Engineer: A methionine on a strand, amid other hydrophobic side chains, marks this site on the ChsH2 C-terminal OB-fold domain-containing protein from Variovorax.

The target is: MTSTPDAARSPRALFLAALAEGRLAYQFDHGAGRAVFPPQAVGPGGRPSELEWRTSRGEGTVHACTEVQRRDGAFNIALVDLDEGFRMMATVVDAAPGALRIGLRVAARIEPWNDAHRVVFGALA

The starting minibinder is: QRERLLRQIERNLEKLFRIALRGNDTEERRAWYEFTVEEKMEEIESSDDEIEGVVDVQAAPDR

Modelled complex:
């Protein structure tokens, strides 16, 4: 029995497929008039047919962050507000020491991760 | 001590989780962020790299 395509149809599966194509996907809910993330089957407007998939330009601003200090360098987790009006959790990479702060402008990068892809953010030049 | 620092990291991820949900707490959104927090904790816990400290969550006000 081959596996069903249910994973390919779920909002998360569609998001991950877009990452594999180099695209940071989000949704826009026409009923609510706002961006939606993480991807959902039914948005705040209450009807699935009102969700439109869109691709983010990947530019955003650090809204919140925390840092884990390790012997070989700091590791962080941040919330990034994308300019399209949605928020996501991700790691900021390649920031100079002390550069990670609320208000830092960042750009999405898509990189290989565990046989798939993930989003990280780097400082905008 | 490693165990105390790991608990602090988990509390910080939970703070970020709550900020990410900000007034729109649905089962789908919760599941997404719960999965993300679990992945990050496992990544940190499986690392051999010594944890030396944890910086508390810094966040902008919403609105």
């Amino acid at each position: 029995m081959t596996s069903t395509p249910d994973a390919a149809r779920s909002p998360r599966a569609l998001f991950l497929a877009a990452l594999a194509e180099g695209r940071l996907a989000y949704q826009f809910d026409h009923g609510a008039g706002r961006a939606v993330f993480p991807p959902q089957a039914v948005g705040p407007g209450g009807r699935p047919s009102e969700l439109e998939w869109r691709t983010s330009r990947g530019e955003g601003t650090v809204h919140a962050c925390t840092e884990v200090q390790r012997r070989d360098g700091a590791f962080n987790i941040a919330l990034v507000d994308l300019d399209e009006g949605f928020r996501m959790m991700a790691t900021v990479v390649d920031a100079a020491p002390g550069a990670l702060r609320i208000g830092l402008r960042v750009a999405a990068r898509i990189e290989p991760w565990n046989d798939a892809h993930r989003v990280v953010f780097g400082a905008l030049a | 001590q490693r165990e105390r620092l790991l608990r602090q990291i988990e509390r910080n991820l939970e703070k970020l989780f709550r900020i990410a949900l900000r007034g729109n707490d649905t089962e789908e959104r919760r599941a997404w962020y719960e999965f993300t927090v679990e992945e990050k904790m496992e990544e940190i816990e499986s690392s051999d790299d010594e944890i030396e400290g944890v910086v508390d969550v810094q966040a902008a006000p919403d609105r």

Analyst: All the structures and binding effects here are predicted, not measured.

Engineer: Thr36, in the binder's second helix, only grazes target Met89. Is Thr36Gln favourable or unfavourable?

Analyst: Favourable, by prediction, so this candidate becomes the template, the best design so far and the base for further edits. Glutamine also just brushes Met89, but binder Val37, Glu39 and Lys40 gain contact with target Met89, Trp113 and Ile77, respectively. The helix may settle better, although binder Glu28 and Trp32 lose contacts.

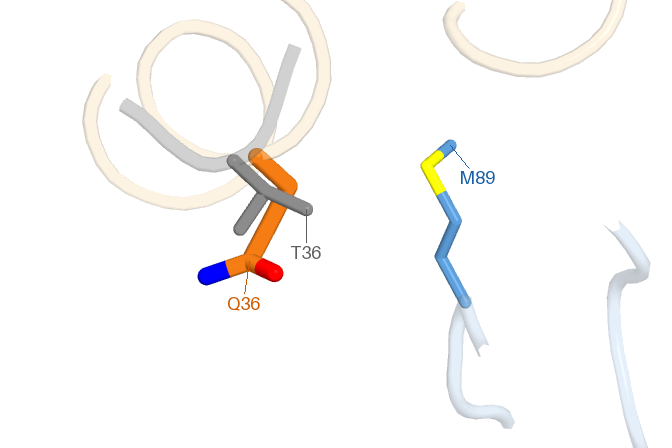
Thr36Gln beside target Met89, with the old side chain gray, the new one orange and the target's residues blue. Here and below, any dashes link polar atoms that lie close in one sampled model; the discussion ignores those that don't recur across predictions.

Engineer: Binder Ala60 pairs its backbone with target His63. How does Ala60Thr affect recognition?

Analyst: Predicted recognition is essentially unchanged, so the template stays. Threonine adds packing and a hydrogen bond to His63, perhaps offset by contacts lost elsewhere.

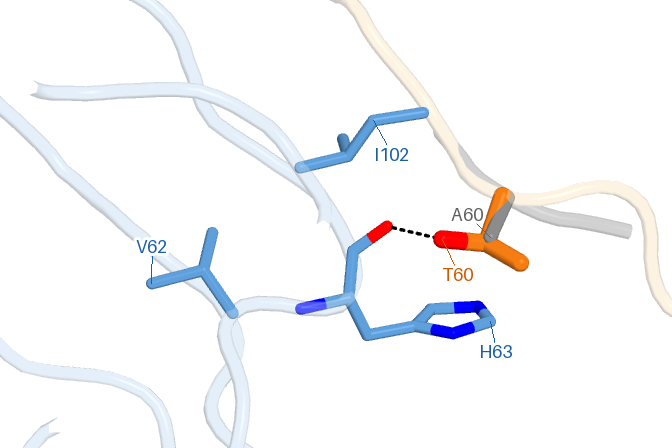
Ala60Thr with target Val62, His63 and Ile102.

Engineer: Binder Asp56, in a loop, skims target Cys65 and Thr66. Should Asp56Pro be avoided?

Analyst: Not necessarily; it is modelled as neutral, though not kept. Contact remains marginal, and the loop apparently accepts proline.

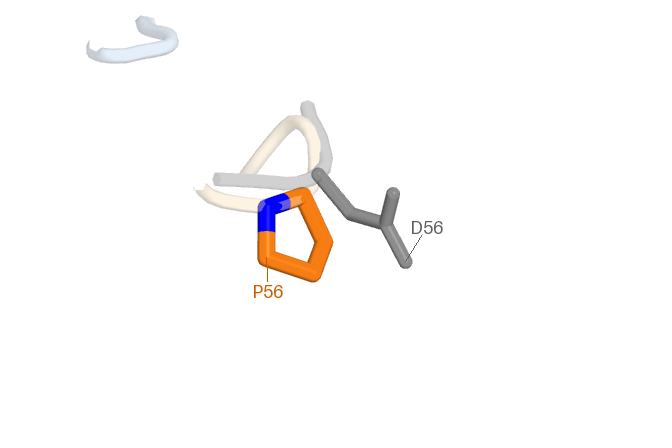
Asp56Pro, with no target residue near enough to draw.

Engineer: At that same lightly touching position, is Asp56Leu favourable or unfavourable?

Analyst: Unfavourable, in the prediction. Leucine gains no packing, and binder Asp49 loses a hydrogen bond to target Asp72. The local contacts don't explain why it fares worse than proline.

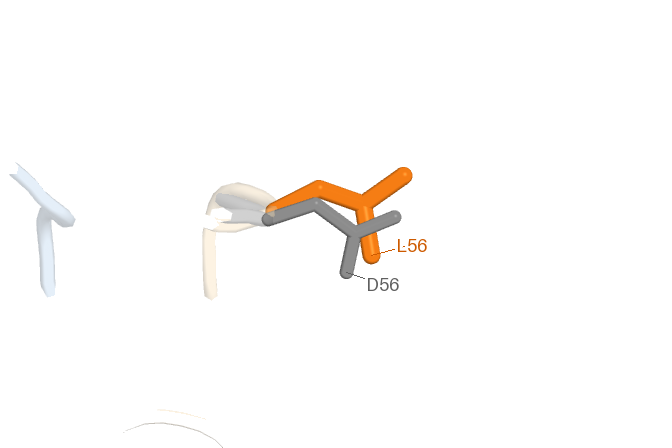
Asp56Leu, with no target residue close enough to show.

Engineer: Leu16, in the binder's first helix, rests against target Ala64, Ile77 and Leu79. What does Leu16Glu do to recognition?

Analyst: Predicted recognition suffers badly. Glutamate hydrogen-bonds to the target backbone at Cys65 and Thr66 but leaves Ala64 and Ile77. Burying a polar, charged group in this hydrophobic patch probably costs more than those bonds repay.

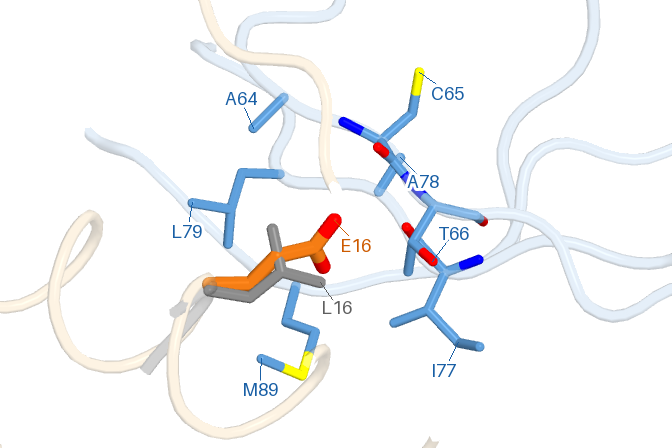
Leu16Glu among target residues including Ala64, Cys65, Thr66, Ile77 and Leu79.

Engineer: Binder Ile9 touches target Val68. Should Ile9Thr be avoided?

Analyst: Not necessarily; computed binding holds level, and the template stands. Threonine still reaches Val68, so a smaller branched side chain seems sufficient.

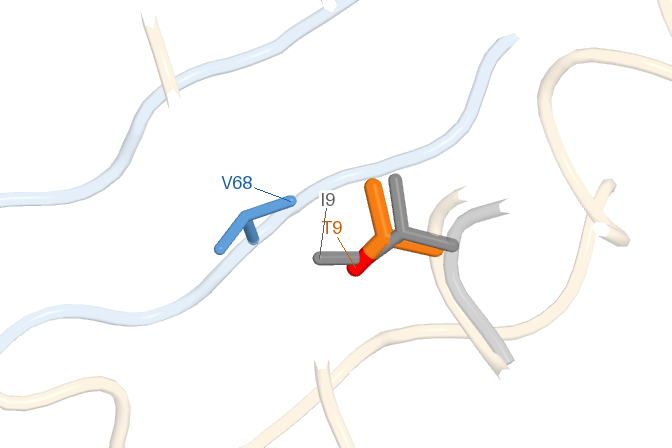
Ile9Thr beside target Val68.

Engineer: Lys40, in the binder's second helix, lies against target Ile77. Does Lys40Gly favour or disfavour binding?

Analyst: It is predicted to be strongly unfavourable. Glycine makes no lasting target contact, and binder Val37 loses target Met89. Removing the side chain probably leaves a gap and loosens the helix.

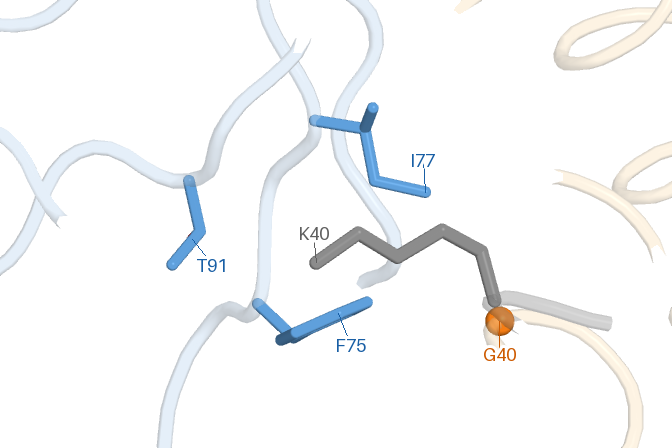
Lys40Gly with target Phe75, Ile77 and Thr91.

Engineer: Leu13, in the binder's first helix, also meets target Ile77. How does recognition respond to Leu13Pro?

Analyst: It falls sharply in the prediction. Proline still touches Ile77, but it lacks the amide hydrogen a helix needs and likely distorts this one. Binder Glu50 also loses its backbone pairing with target Arg71.

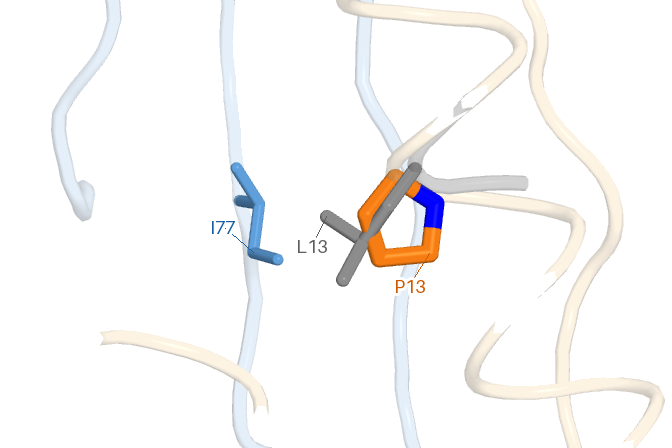
Leu13Pro beside target Ile77.

Engineer: Val55, on a binder strand, bonds through its backbone to target Thr66 and Glu67 and leans on the latter. Should Val55Arg be avoided?

Analyst: Not necessarily; the expected effect is neutral, and valine stays. Arginine keeps those bonds and adds a salt bridge to Glu67, suggesting that backbone pairing matters more than charge here.

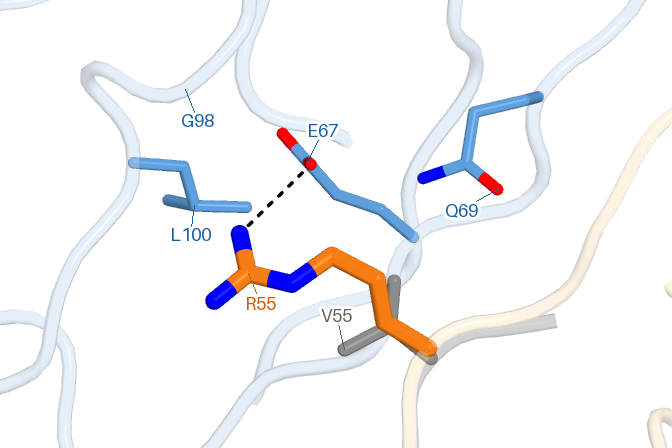
Val55Arg with target Glu67, Gln69, Gly98 and Leu100.

Engineer: Back at binder Leu16, against target Ala64, Ile77 and Leu79, is Leu16His favourable or unfavourable?

Analyst: Very unfavourable, as modelled. Histidine hydrogen-bonds to target Thr66 but gives up Ile77 and Leu79. As with glutamate, polar bonds seem a poor substitute for hydrophobic fit.

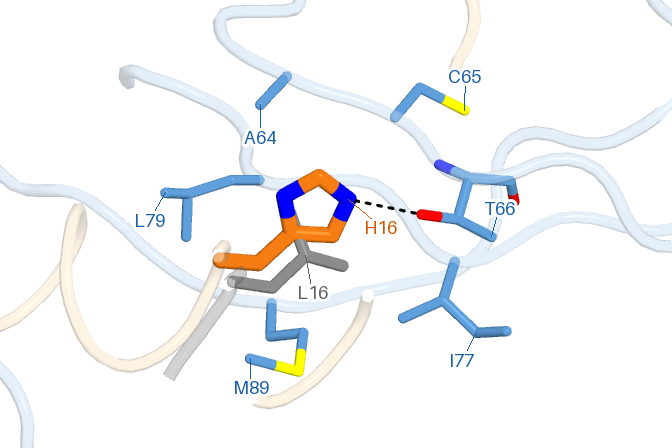
Leu16His among target residues including Ala64, Thr66, Ile77 and Leu79.

Engineer: And what does Leu13Phe, at the binder's contact with target Ile77, mean for recognition?

Analyst: Predicted recognition suffers, though less than with proline. The ring keeps Ile77 and adds target Thr66, yet its bulk may shift the helix from its preferred position.

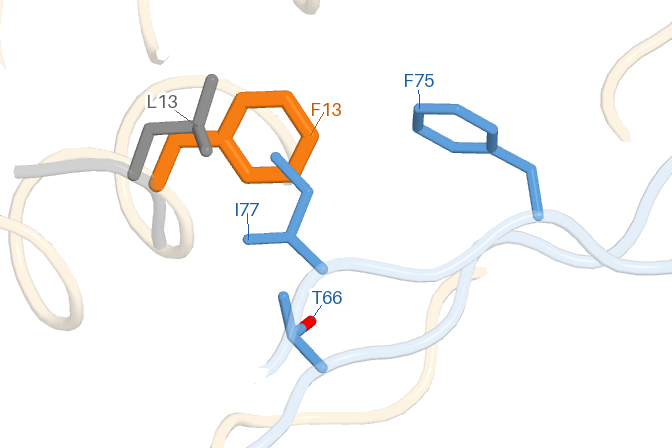
Leu13Phe with target Thr66, Phe75 and Ile77.

Engineer: Asp49, in a binder loop, forms a salt bridge with target Arg70 and bonds to the backbone of target Arg71 and Asp72, close to the latter's negative charge. Should Asp49Lys be avoided?

Analyst: Not necessarily; it is computed as neutral and isn't adopted. Lysine bridges to Asp72 instead and loses the backbone bonds, so relief from repulsion may balance the losses.

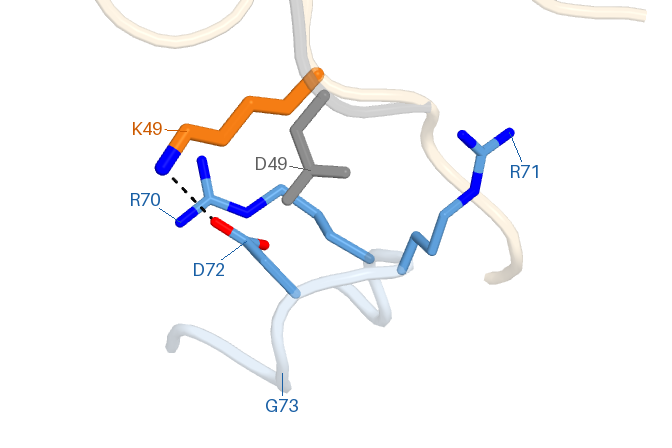
Asp49Lys with target Arg70, Arg71, Asp72 and Gly73.

Engineer: Binder Gly23, between the helices, has no consistent target contact. Is Gly23Lys favourable or unfavourable?

Analyst: The prediction is unfavourable. Lysine finds no partner either, while contacts elsewhere shift, with binder Val37 and Ile51 leaving target Met89 and Val68. The turn may need glycine's flexibility.

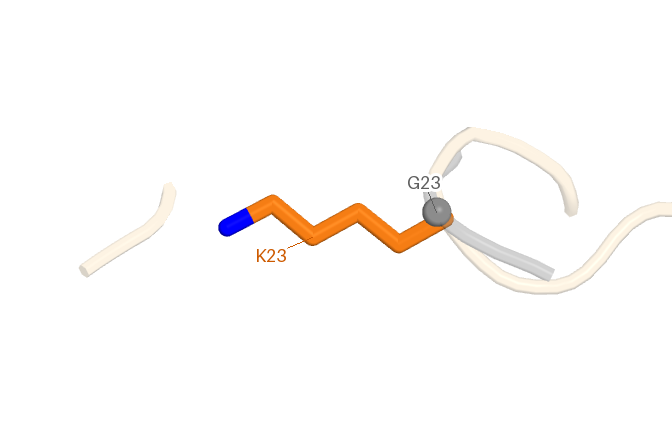
Gly23Lys, with no target residue within drawing range.

Engineer: Binder Asn12 sits against target Thr66 and hydrogen-bonds to it. How does Asn12Leu affect recognition?

Analyst: Modelled recognition suffers. Leucine cannot make that bond and hardly reaches Thr66, whose hydroxyl probably prefers a polar partner here.

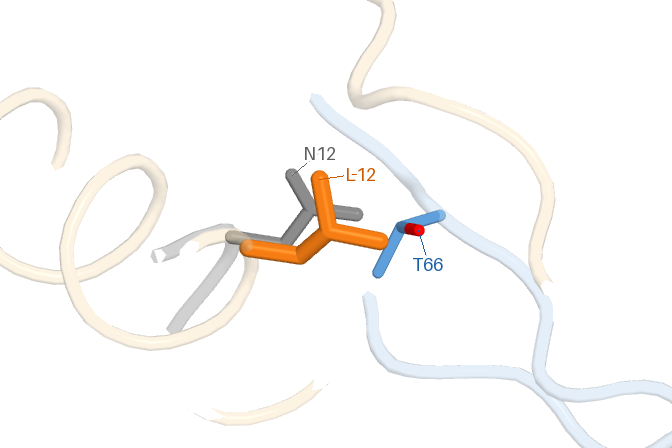
Asn12Leu beside target Thr66.

Engineer: Binder Arg29 hydrogen-bonds to the backbone of target Phe37 and lies on target Pro38. Should Arg29Ile be avoided?

Analyst: Yes, predicted binding drops. Isoleucine touches target Pro38 and Gln40, which apparently cannot make up for the lost hydrogen bond.

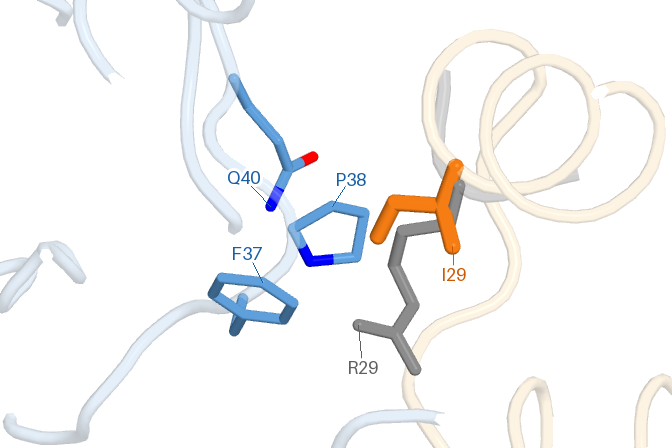
Arg29Ile with target Phe37, Pro38 and Gln40.

Engineer: Returning to binder Asp49 and its bonds with target Arg70, Arg71 and Asp72, is Asp49Glu favourable or unfavourable?

Analyst: Neither; it looks neutral in the prediction, so aspartate stays. Glutamate still rests on Arg70 and Asp72 but loses the salt bridge and hydrogen bonds. Taken with lysine, this suggests those bonds add little overall.

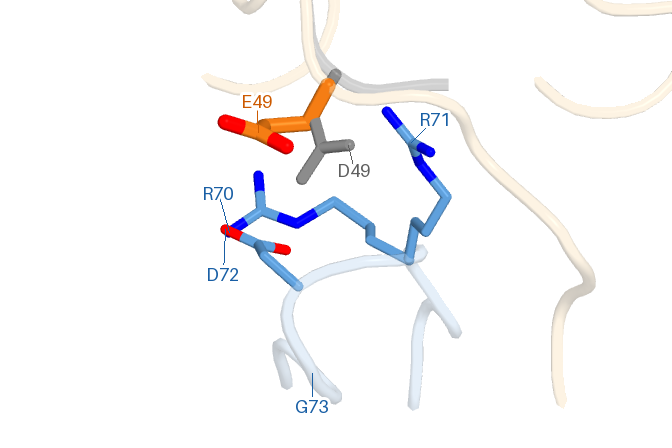
Asp49Glu with target Arg70, Arg71, Asp72 and Gly73.

Engineer: Binder Lys40 rests on target Ile77. What does Lys40Tyr do to recognition?

Analyst: Predicted recognition improves, and this candidate becomes the template. Tyrosine spans target Phe75, Ile77, Met89, Ala90 and Thr91, and its ring probably covers this largely hydrophobic surface better than lysine's slender chain. Binder Gln36 gains a hydrogen bond to the Met89 backbone, and binder Trp32 regains target Arg12 and Pro39, though hydrogen bonds to target Arg87 are lost.

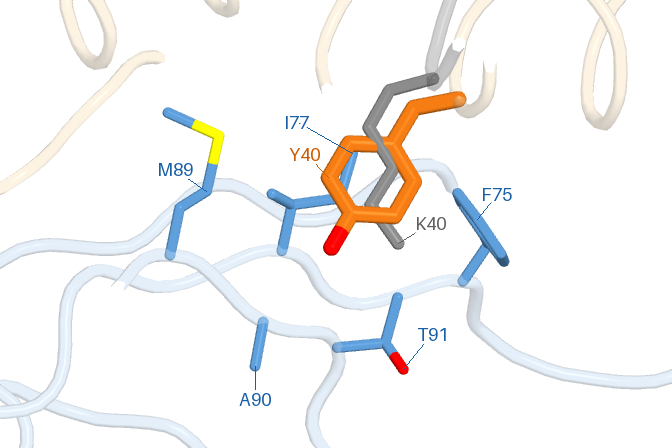
Lys40Tyr with target Phe75, Ile77, Met89, Ala90 and Thr91.

Engineer: Which design is best overall?

Analyst: The one carrying Thr36Gln and Lys40Tyr. It is predicted to bind far better than the start, with a confidently modelled interface.

Its sequence is: QRERLLRQIERNLEKLFRIALRGNDTEERRAWYEFQVEEYMEEIESSDDEIEGVVDVQAAPDR

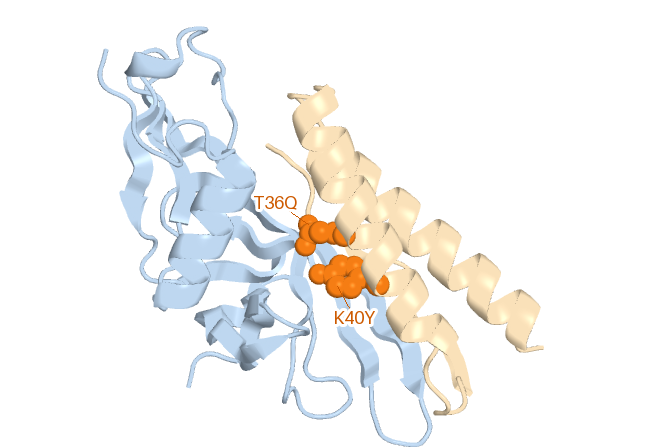
The whole final complex, with the target pale blue, the binder pale orange and the changed side chains as orange spheres.

Engineer: What does this target want from a binder?

Analyst: The predictions favour hydrophobic cover over the target's strands around Ile77, Leu79 and Met89. On the binder, that means leucines at 13 and 16 and a broad ring such as tyrosine at 40, with glutamine nearby at 36. They also favour keeping the binder's hydrogen-bonding Asn12 and Arg29, and Gly23 in the turn. Binder Trp32 and the backbone pairing from Glu50 to Ala60 make further contacts, though no candidate tests them directly.

Binder positions 9, 49, 55 and 60 tolerate the edits tried without predicted gain. The predictions argue against polar side chains at 16, proline or a bulky ring at 13, glycine at 40 and leucine at 56. An extra hydrogen bond or salt bridge is no assurance of improvement, least of all when it displaces hydrophobic packing.